The target is the PpiC domain of the chaperone SurA from Pseudoalteromonas translucida.

Target sequence: TTETRSRHILIKPSIILSEEKARSMLAGFVKDLRADKADFAKLAKEYSEDPGSALKGGEYDWADPTSYVPAFRDTLLSLKQNEISEPFRSQFGWHIVQLLD

Starting binder sequence: SENERKLAALIKIIEKKAREAGVSEIDVADMARSVLAGYNEGVKKGISAEDVVLLIKEYADVIANGDLTASEIITMVAGLIKMIKTVIYVKKNQ

Backbone model:
Amino acid sequence: TTETRSRHILIKPSIILSEEKARSMLAGFVKDLRADKADFAKLAKEYSEDPGSALKGGEYDWADPTSYVPAFRDTLLSLKQNEISEPFRSQFGWHIVQLLD
Amino acid sequence: SENERKLAALIKIIEKKAREAGVSEIDVADMARSVLAGYNEGVKKGISAEDVVLLIKEYADVIANGDLTASEIITMVAGLIKMIKTVIYVKKNQ
């Protein structure tokens, strides 16, 4: 069994925040994170709408990735260590995810 | 104003449902204060008062019509505050 450690940021569209603006916000985060101009954990604490991980800097501790929803699992498994994904959609909203281990 | 009257009514709905679900009076007061502060900050940062009221209404409707636990209501209000911050961020960074 192969377990992963990851972190993610979830932005949910709403009545005044469109799908495209949610995605674009995350794309901006990815640009800043890849340039070392932002801190993933701080962005997750401030903006992520996943209550299970936001206060932990977005972290999901060691877990079998087959337990995640398909879009998250497939994205996570496509990443190299420390790589940050492009924005992707799940039934919960828009995400970016980073593979930590 | 009309938007402030609507805000006050929405806060009362949240407070009532929170009390019914068993949220402590201290936490109910904190939730009400946070929603009001979020509205004021959103308007100060250039979100229309109507849009902030619409957002608060969306969350209040879920709270009013759902069978939410105390914990779920607290989480919904925290989520509302985060959504206001998100909208401020998007507006600032356009």
């Amino acid at each position: 069994t192969t377990e992963t450690r990851s972190r993610h940021i979830l932005i949910k569209p709403s009545i005044i925040l469109s799908e495209e603006k949610a995605r674009s916000m995350l794309a901006g985060f990815v640009k800043d994170l890849r340039a070392d101009k932002a801190d993933f954990a701080k962005l997750a604490k401030e903006y992520s709408e996943d209550p299970g991980s936001a206060l932990k800097g977005g972290e999901y501790d060691w877990a079998d990735p087959t337990s995640y929803v398909p879009a998250f699992r497939d994205t996570l498994l496509s990443l190299k260590q420390n790589e940050i994904s492009e924005p992707f959609r799940s039934q919960f909203g828009w995400h970016i995810v980073q593979l930590l281990d | 104003s009309e938007n402030e009257r609507k805000l006050a009514a929405l806060i009362k709905i949240i407070e009532k449902k929170a009390r019914e679900a068993g949220v402590s009076e201290i936490d109910v007061a904190d939730m009400a204060r946070s929603v009001l502060a979020g509205y004021n900050e959103g308007v100060k940062k250039g979100i229309s008062a109507e849009d902030v009221v619409l957002l608060i209404k969306e969350y209040a409707d879920v709270i009013a019509n759902g069978d939410l636990t105390a914990s779920e209501i607290i989480t919904m209000v925290a989520g509302l505050i985060k959504m206001i911050k998100t909208v401020i961020y998007v507006k600032k960074n356009q």

The structures here were modeled rather than measured, so every effect on binding should be read as a prediction.

## Variant 1: positions 54 and 90

The binder mutations L54->I and V90->R were predicted to be very harmful. In the starting design, L54 only grazed target I15, while V90, on helix 4, rested against target L17, K21 and M25. A long, positive arginine probably suited that largely nonpolar patch poorly, but the variant could not be placed reliably on the target, leaving the cause uncertain. The starting design remained the running best.

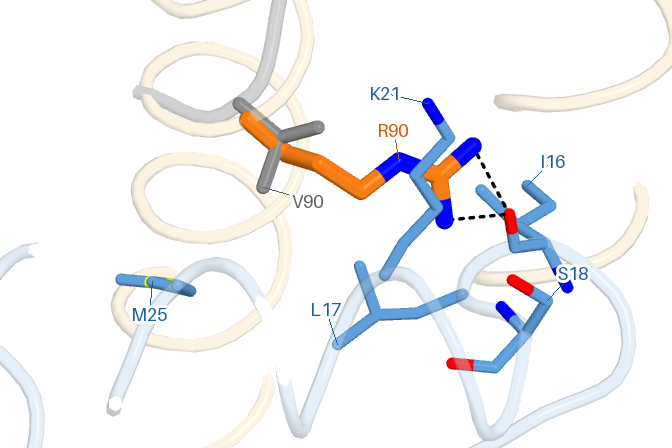
Binder V90->R near target I16, L17, K21 and M25, with the old side chain gray, the new one orange and the target residues blue. In every panel, a dashed line is a polar contact in that particular model; the description keeps to bonds found in a majority of the models.

## Variant 2: positions 69 and 86

Together, T69->S and T86->I were predicted to be very helpful, and both entered the running best. Binder loop position 69 had no lasting contact with the target before or after. On helix 4, T86 had touched only target M25, whereas isoleucine also reached I11, Y47 and E49. Binder K82 settled against target Y47, S48 and E49 as well. The likeliest explanation was that a larger, nonpolar side chain filled space that threonine had left open.

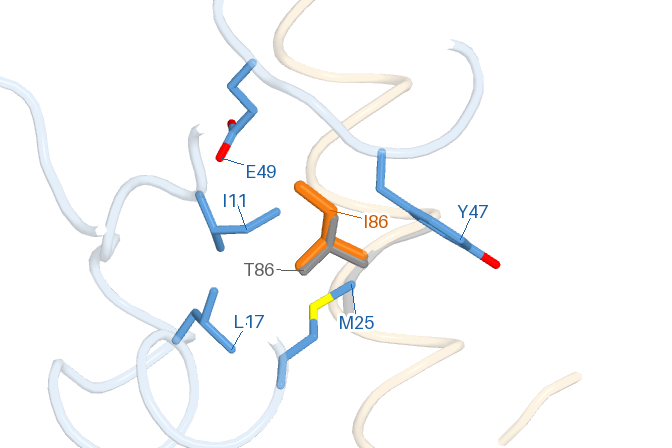
Binder T86->I among target I11, L17, M25, Y47 and E49.

## Variant 3: positions 51 and 55

Introducing D51->W and L55->Y on helix 3 was predicted to be strongly harmful. Both original residues had leaned on target I16; now the tryptophan lay against target I15, and the tyrosine spread over S14, I15 and I16. Binder E58 lost its hydrogen bond to the target I15 backbone, and binder M83 lost contact with target S14. The bulky rings may have disturbed their neighbors' fit against this target loop.

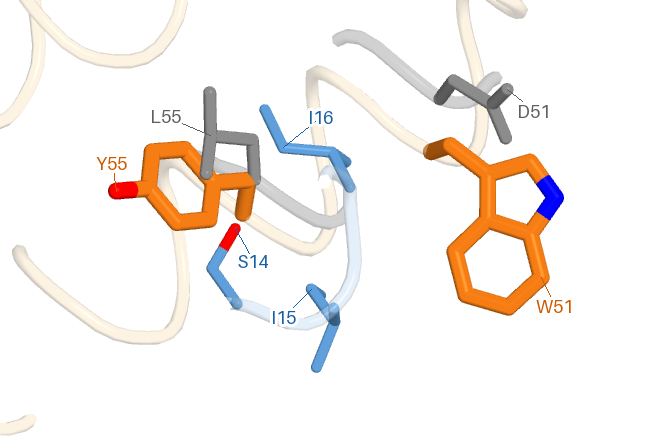
Binder L55->Y and D51->W beside target S14, I15 and I16.

## Variant 4: positions 47 and 58

The pair I47->V and E58->Q was predicted to be harmful. Binder position 47 sat in a loop without stable target contacts. Glutamine at 58 still touched target I15 but lacked glutamate's hydrogen bond to its backbone, and binder I86 slipped off target Y47. A carboxylate is a stronger acceptor for a backbone NH than a neutral amide, which could explain the cost.

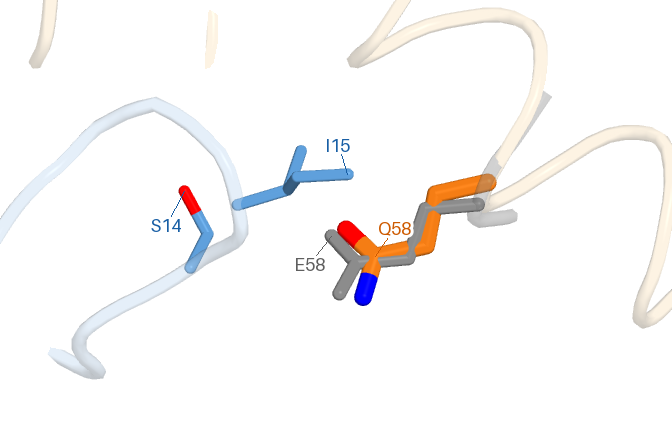
Binder E58->Q beside target S14 and I15.

## Variant 5: positions 76 and 83

With M76->V and M83->Q, the predicted effect was very helpful, and this variant became the running best. Neither residue at binder position 76 engaged the target consistently. M83 had lain against target S14 and L17. Glutamine kept the S14 contact and formed hydrogen bonds to target S14, E49 and the backbone of K12, while binder L55 gained contact with target I15. An amide can both donate and accept hydrogen bonds, so it probably satisfied polar groups that methionine could only cover.

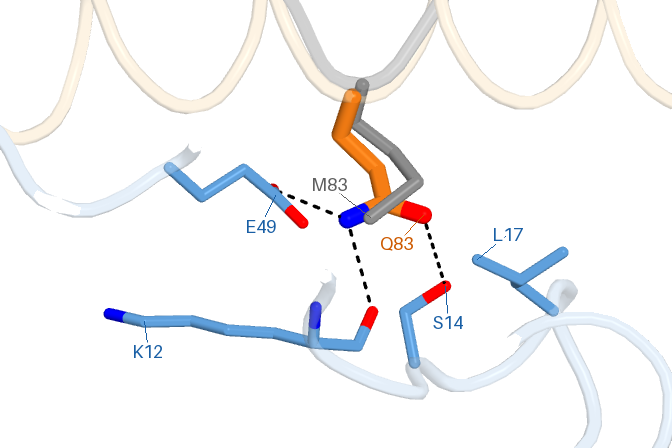
Binder M83->Q among target K12, S14, L17 and E49.

## Variant 6: positions 51 and 83

D51->K combined with Q83->W was predicted to be severely harmful. No dependable binding arrangement emerged, so the new contacts were unknown. Tryptophan seemed unlikely to reproduce glutamine's hydrogen bonds to target K12, S14 and E49, although the charge reversal at binder position 51, next to target I16, may also have mattered.

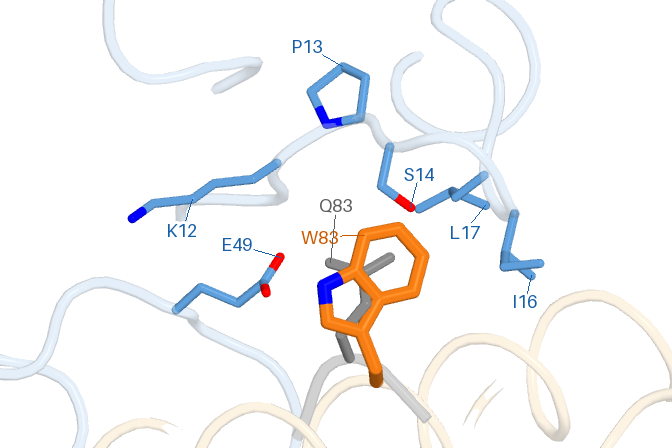
Binder Q83->W near target K12, S14, L17 and E49.

## Variant 7: positions 83 and 89

Shortening two side chains through Q83->N and Y89->V was predicted to be very harmful. Asparagine retained glutamine's hydrogen-bond partners, though it no longer nestled against target S14. Binder Y89 had covered target M25, F29 and Y47, and valine failed to reach F29. Binder K85, I86 and V90 also lost packing against target E46, E49 and M25, respectively. New contacts, including a hydrogen bond from binder Y59 to target E49, apparently could not offset these losses.

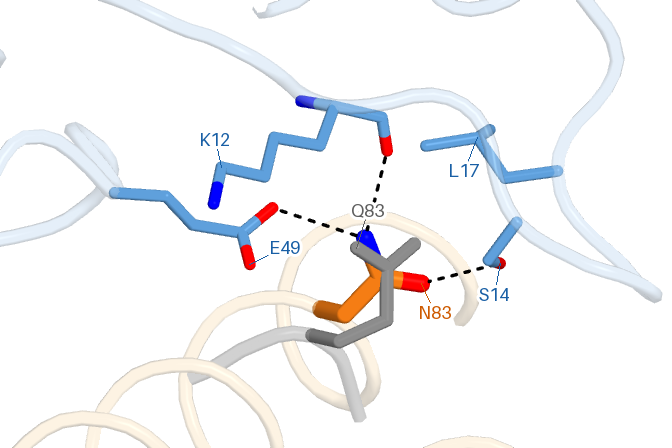
Binder Q83->N among target K12, S14, L17 and E49.

## Variant 8: positions 51 and 85

The mutations D51->Y and K85->Y were predicted to be highly harmful. Binder D51 had touched target I16, and binder K85 had lain along target E46 and Y47, forming a salt bridge with E46. A neutral tyrosine could not preserve that charge pair, but the modeled complex was too uncertain to show what either ring did.

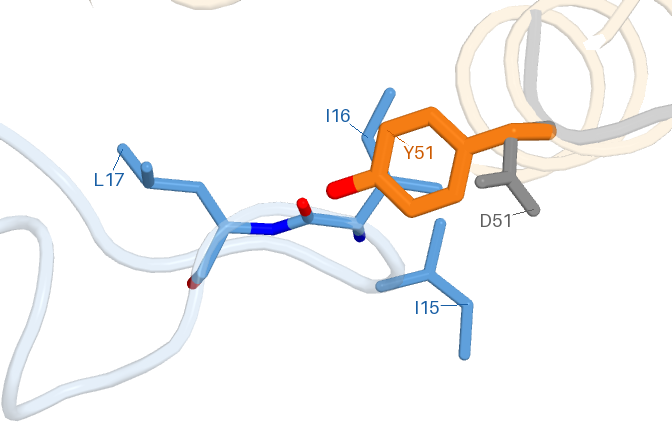
Binder D51->Y near target I15, I16 and L17, with the variant overlaid on the earlier design's pose.

## Variant 9: positions 78 and 86

In combination, A78->K and I86->T were predicted to be harmful. Binder position 78 made no persistent contact in either form. Threonine at 86 kept target M25 but gave up I11, Y47 and E49, and neighboring binder K85 lost its salt bridge to target E46. This reversed the packing gained at position 86 in variant 2, supporting the idea that isoleucine's nonpolar bulk mattered.

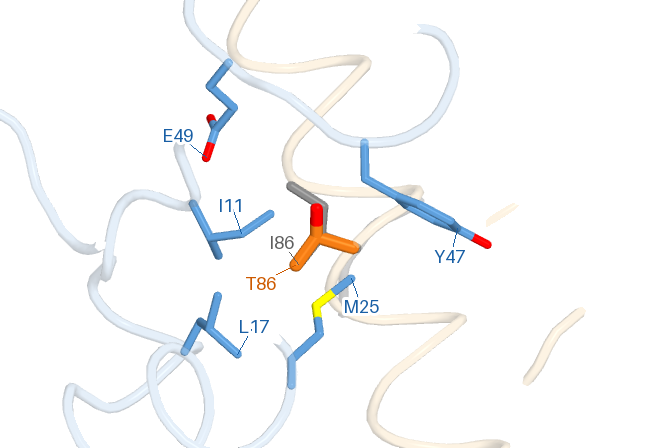
Binder I86->T among target I11, L17, M25, Y47 and E49.

## Variant 10: positions 55 and 83

The prediction for L55->D with Q83->M was strongly harmful. Aspartate made new hydrogen bonds to target S14 and the backbone of I15 and I16, but binder E58 lost its hold on target I15, perhaps because the two carboxylates competed for the same loop. Methionine at 83 touched only target I16 and lacked all of glutamine's hydrogen bonds. The added polar contacts thus seemed a poor trade for the established ones.

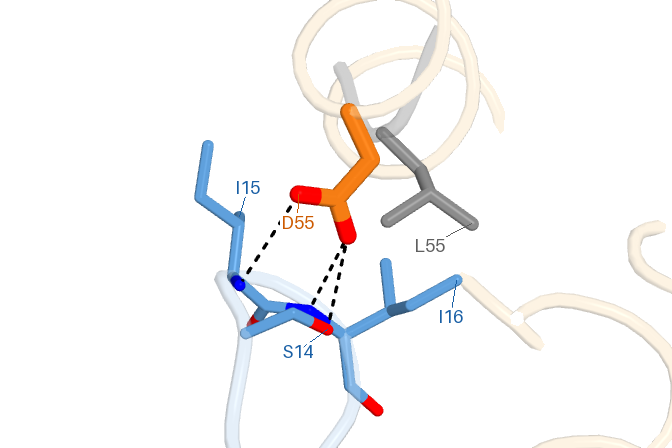
Binder L55->D beside target S14, I15 and I16.

## Variant 11: positions 55 and 82

Making L55->M and K82->L was predicted to be harmful. Methionine stayed on target I16 but lost I15. Leucine at 82 preserved lysine's packing against target Y47 and E49, yet had no side-chain donor for the backbone carbonyls of target K45 and S48. Either loss could have contributed.

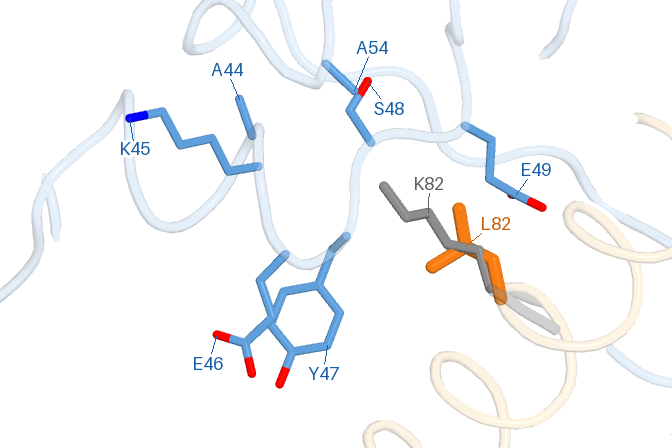
Binder K82->L near target K45, Y47, S48 and E49.

## Variant 12: positions 30 and 86

D30->N alongside I86->T was predicted to be harmful. Binder position 30, on helix 2, stayed out of the interface. Threonine at 86 again reached only target M25, and binder K85 lost its packing against target E46 and Y47. A similar result with a different companion mutation than in variant 9 made I86->T the probable cause.

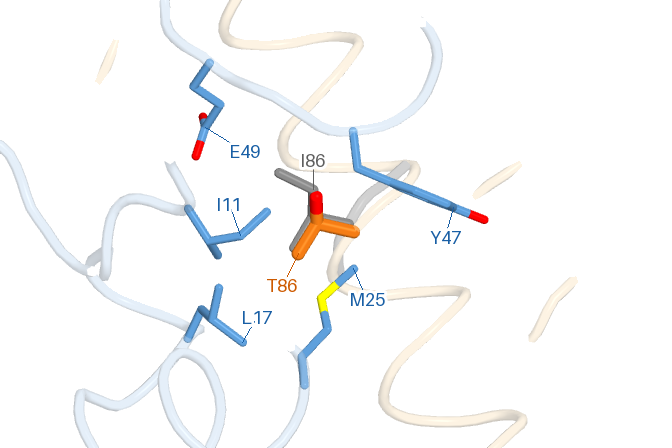
Binder I86->T shown with target I11, M25, Y47 and E49.

## Variant 13: positions 35 and 82

The changes V35->T and K82->R were predicted to be harmless, with no clear gain, so the running best stood. Binder position 35 had no regular target partner. Arginine kept lysine's hydrogen bonds to the backbone of target K45 and S48, added the backbone of E46, and still lay against Y47 and E49. One long, positive donor appeared to serve about as well as the other.

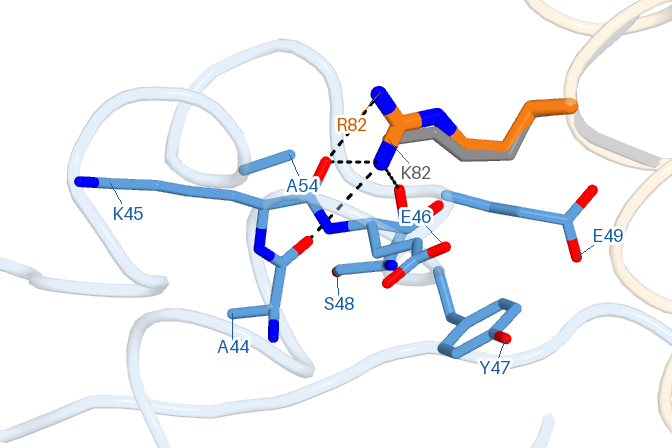
Binder K82->R near target K45, E46, Y47, S48 and E49.

## Variant 14: positions 82 and 86

Pairing K82->V with I86->K was predicted to be very harmful. Valine lost the hydrogen bonds to the target K45 and S48 backbone. Lysine at 86 kept isoleucine's partners and even formed a salt bridge with target E49, but the bridge from binder K85 to target E46 disappeared. Placing a charge among target I11, L17 and M25 probably carried a further cost, because a charged group is hard to pull out of water.

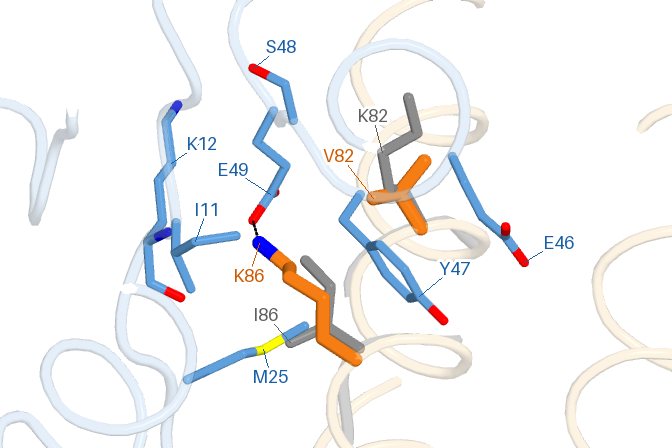
Binder I86->K and K82->V among target I11, M25, E46, Y47, S48 and E49.

## Variant 15: positions 82 and 94

For K82->T and Q94->I, the predicted effect was essentially neutral, and neither was carried forward. Threonine touched only target Y47 and made none of lysine's backbone hydrogen bonds. At the binder's C terminus, Q94 had just brushed target K21, whereas isoleucine sat against K21 and S24. That packing may have balanced a loss at 82, or lysine's bonds may have been dispensable; this pair could not distinguish the two.

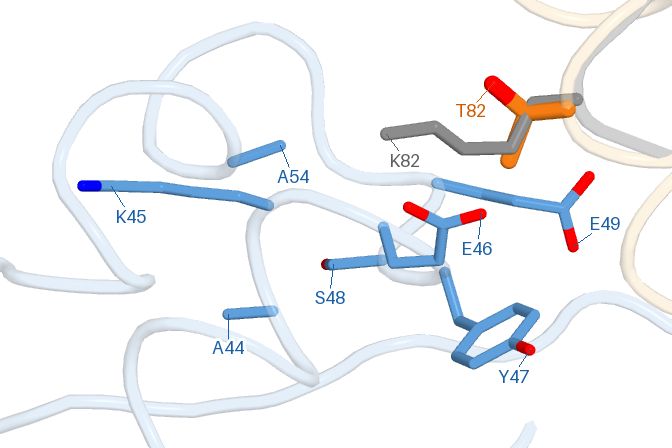
Binder K82->T near target K45, Y47, S48 and E49.

## Variant 16: positions 58 and 87

E58->P and V87->Y were jointly predicted to be severely harmful. Proline scarcely reached target I15 and lost the hydrogen bond to its backbone; it may also have distorted helix 3, since it lacks the NH that a helix uses. Tyrosine at 87 contacted only target I16, as the smaller valine had. Binder L55, T75 and Q83 lost packing against target I15, P51 and S14, respectively, suggesting a wider disturbance.

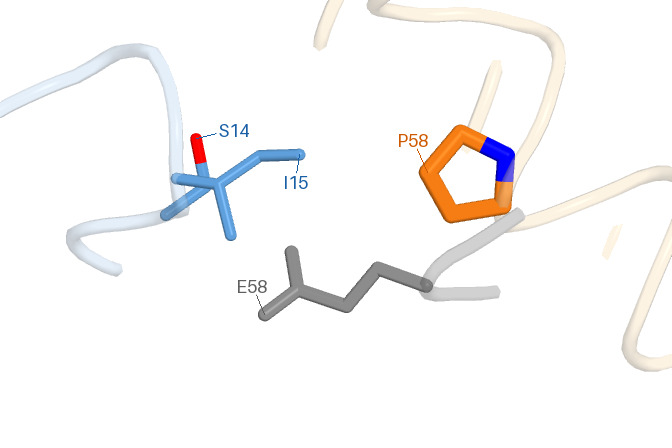
Binder E58->P beside target S14 and I15.

## Variant 17: positions 82 and 87

A harmful effect was predicted for K82->N with V87->L. Asparagine still bonded to the backbone of target S48 but lost K45, along with the packing on Y47 and E49. Leucine at 87 reached target L17 as well as I16, while binder L55 came away from target I15 and I16. The shorter donor, a displacement caused by the larger leucine, or both could have been responsible.

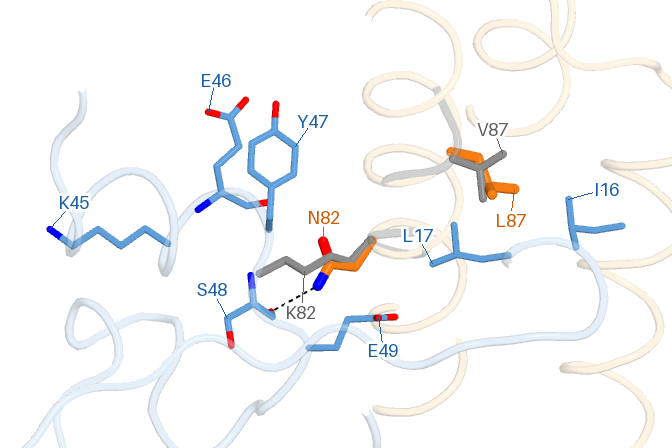
Binder K82->N and V87->L with target I16, L17, K45, Y47, S48 and E49.

## Variant 18: positions 55 and 58

On helix 3, L55->Y and E58->V were predicted to be very harmful. Tyrosine touched target I16 but not I15, and valine touched target I15 without glutamate's backbone hydrogen bond. Binder D51, T75 and Q83 also lost packing against target I16, P51 and S14, respectively. As in variant 3, a ring at 55 and a missing bond at 58 seemed to spoil the fit to the target loop.

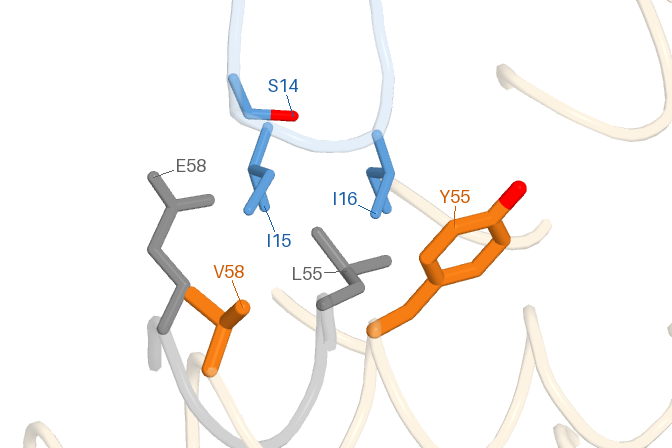
Binder L55->Y and E58->V beside target S14, I15 and I16.

## The overall best design

Variant 5 was the overall best. It carried T69->S, M76->V, M83->Q and T86->I, which together were predicted to be very helpful relative to the start, and its interface was modeled with confidence.

Final binder sequence: SENERKLAALIKIIEKKAREAGVSEIDVADMARSVLAGYNEGVKKGISAEDVVLLIKEYADVIANGDLSASEIITVVAGLIKQIKIVIYVKKNQ

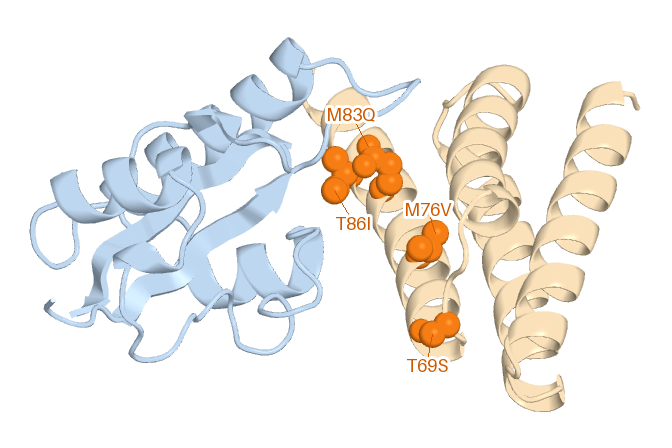
The whole final complex, with the target pale blue, the binder pale orange and the side chains that differ from the start as orange spheres.

## What this target wants from a binder

The predictions favored an interface carried mainly by binder helix 4, with nonpolar and polar side chains each matched to their own patch. Isoleucine was preferred at 86, against target I11, M25, Y47 and E49. One turn away, glutamine was preferred at 83, hydrogen bonding to target S14, E49 and the K12 backbone. Binder V87, Y89 and V90 extended the packing over target I16, L17, M25 and F29, with the aromatic ring at 89 supplying the reach to F29.

Along the polar edge, the models favored keeping binder K85 opposite target E46. A long, positive donor at 82, lysine or arginine, suited the target K45 and S48 backbone, although threonine was tolerated alongside Q94->I. On helix 3, they favored D51 and L55 against target I16, and glutamate at 58 to accept a hydrogen bond from the target I15 backbone.

The predictions argued against large rings at binder positions 51, 55, 83, 85 and 87, positive charges at 86 and 90, shorter side chains at 83, 86 and 89, and replacing E58. Because mutations came in pairs, these preferences remain inferences, best supported where a pattern recurred, as at 58, 83 and 86. A new hydrogen bond or salt bridge brought no predicted benefit when established ones were lost along with it.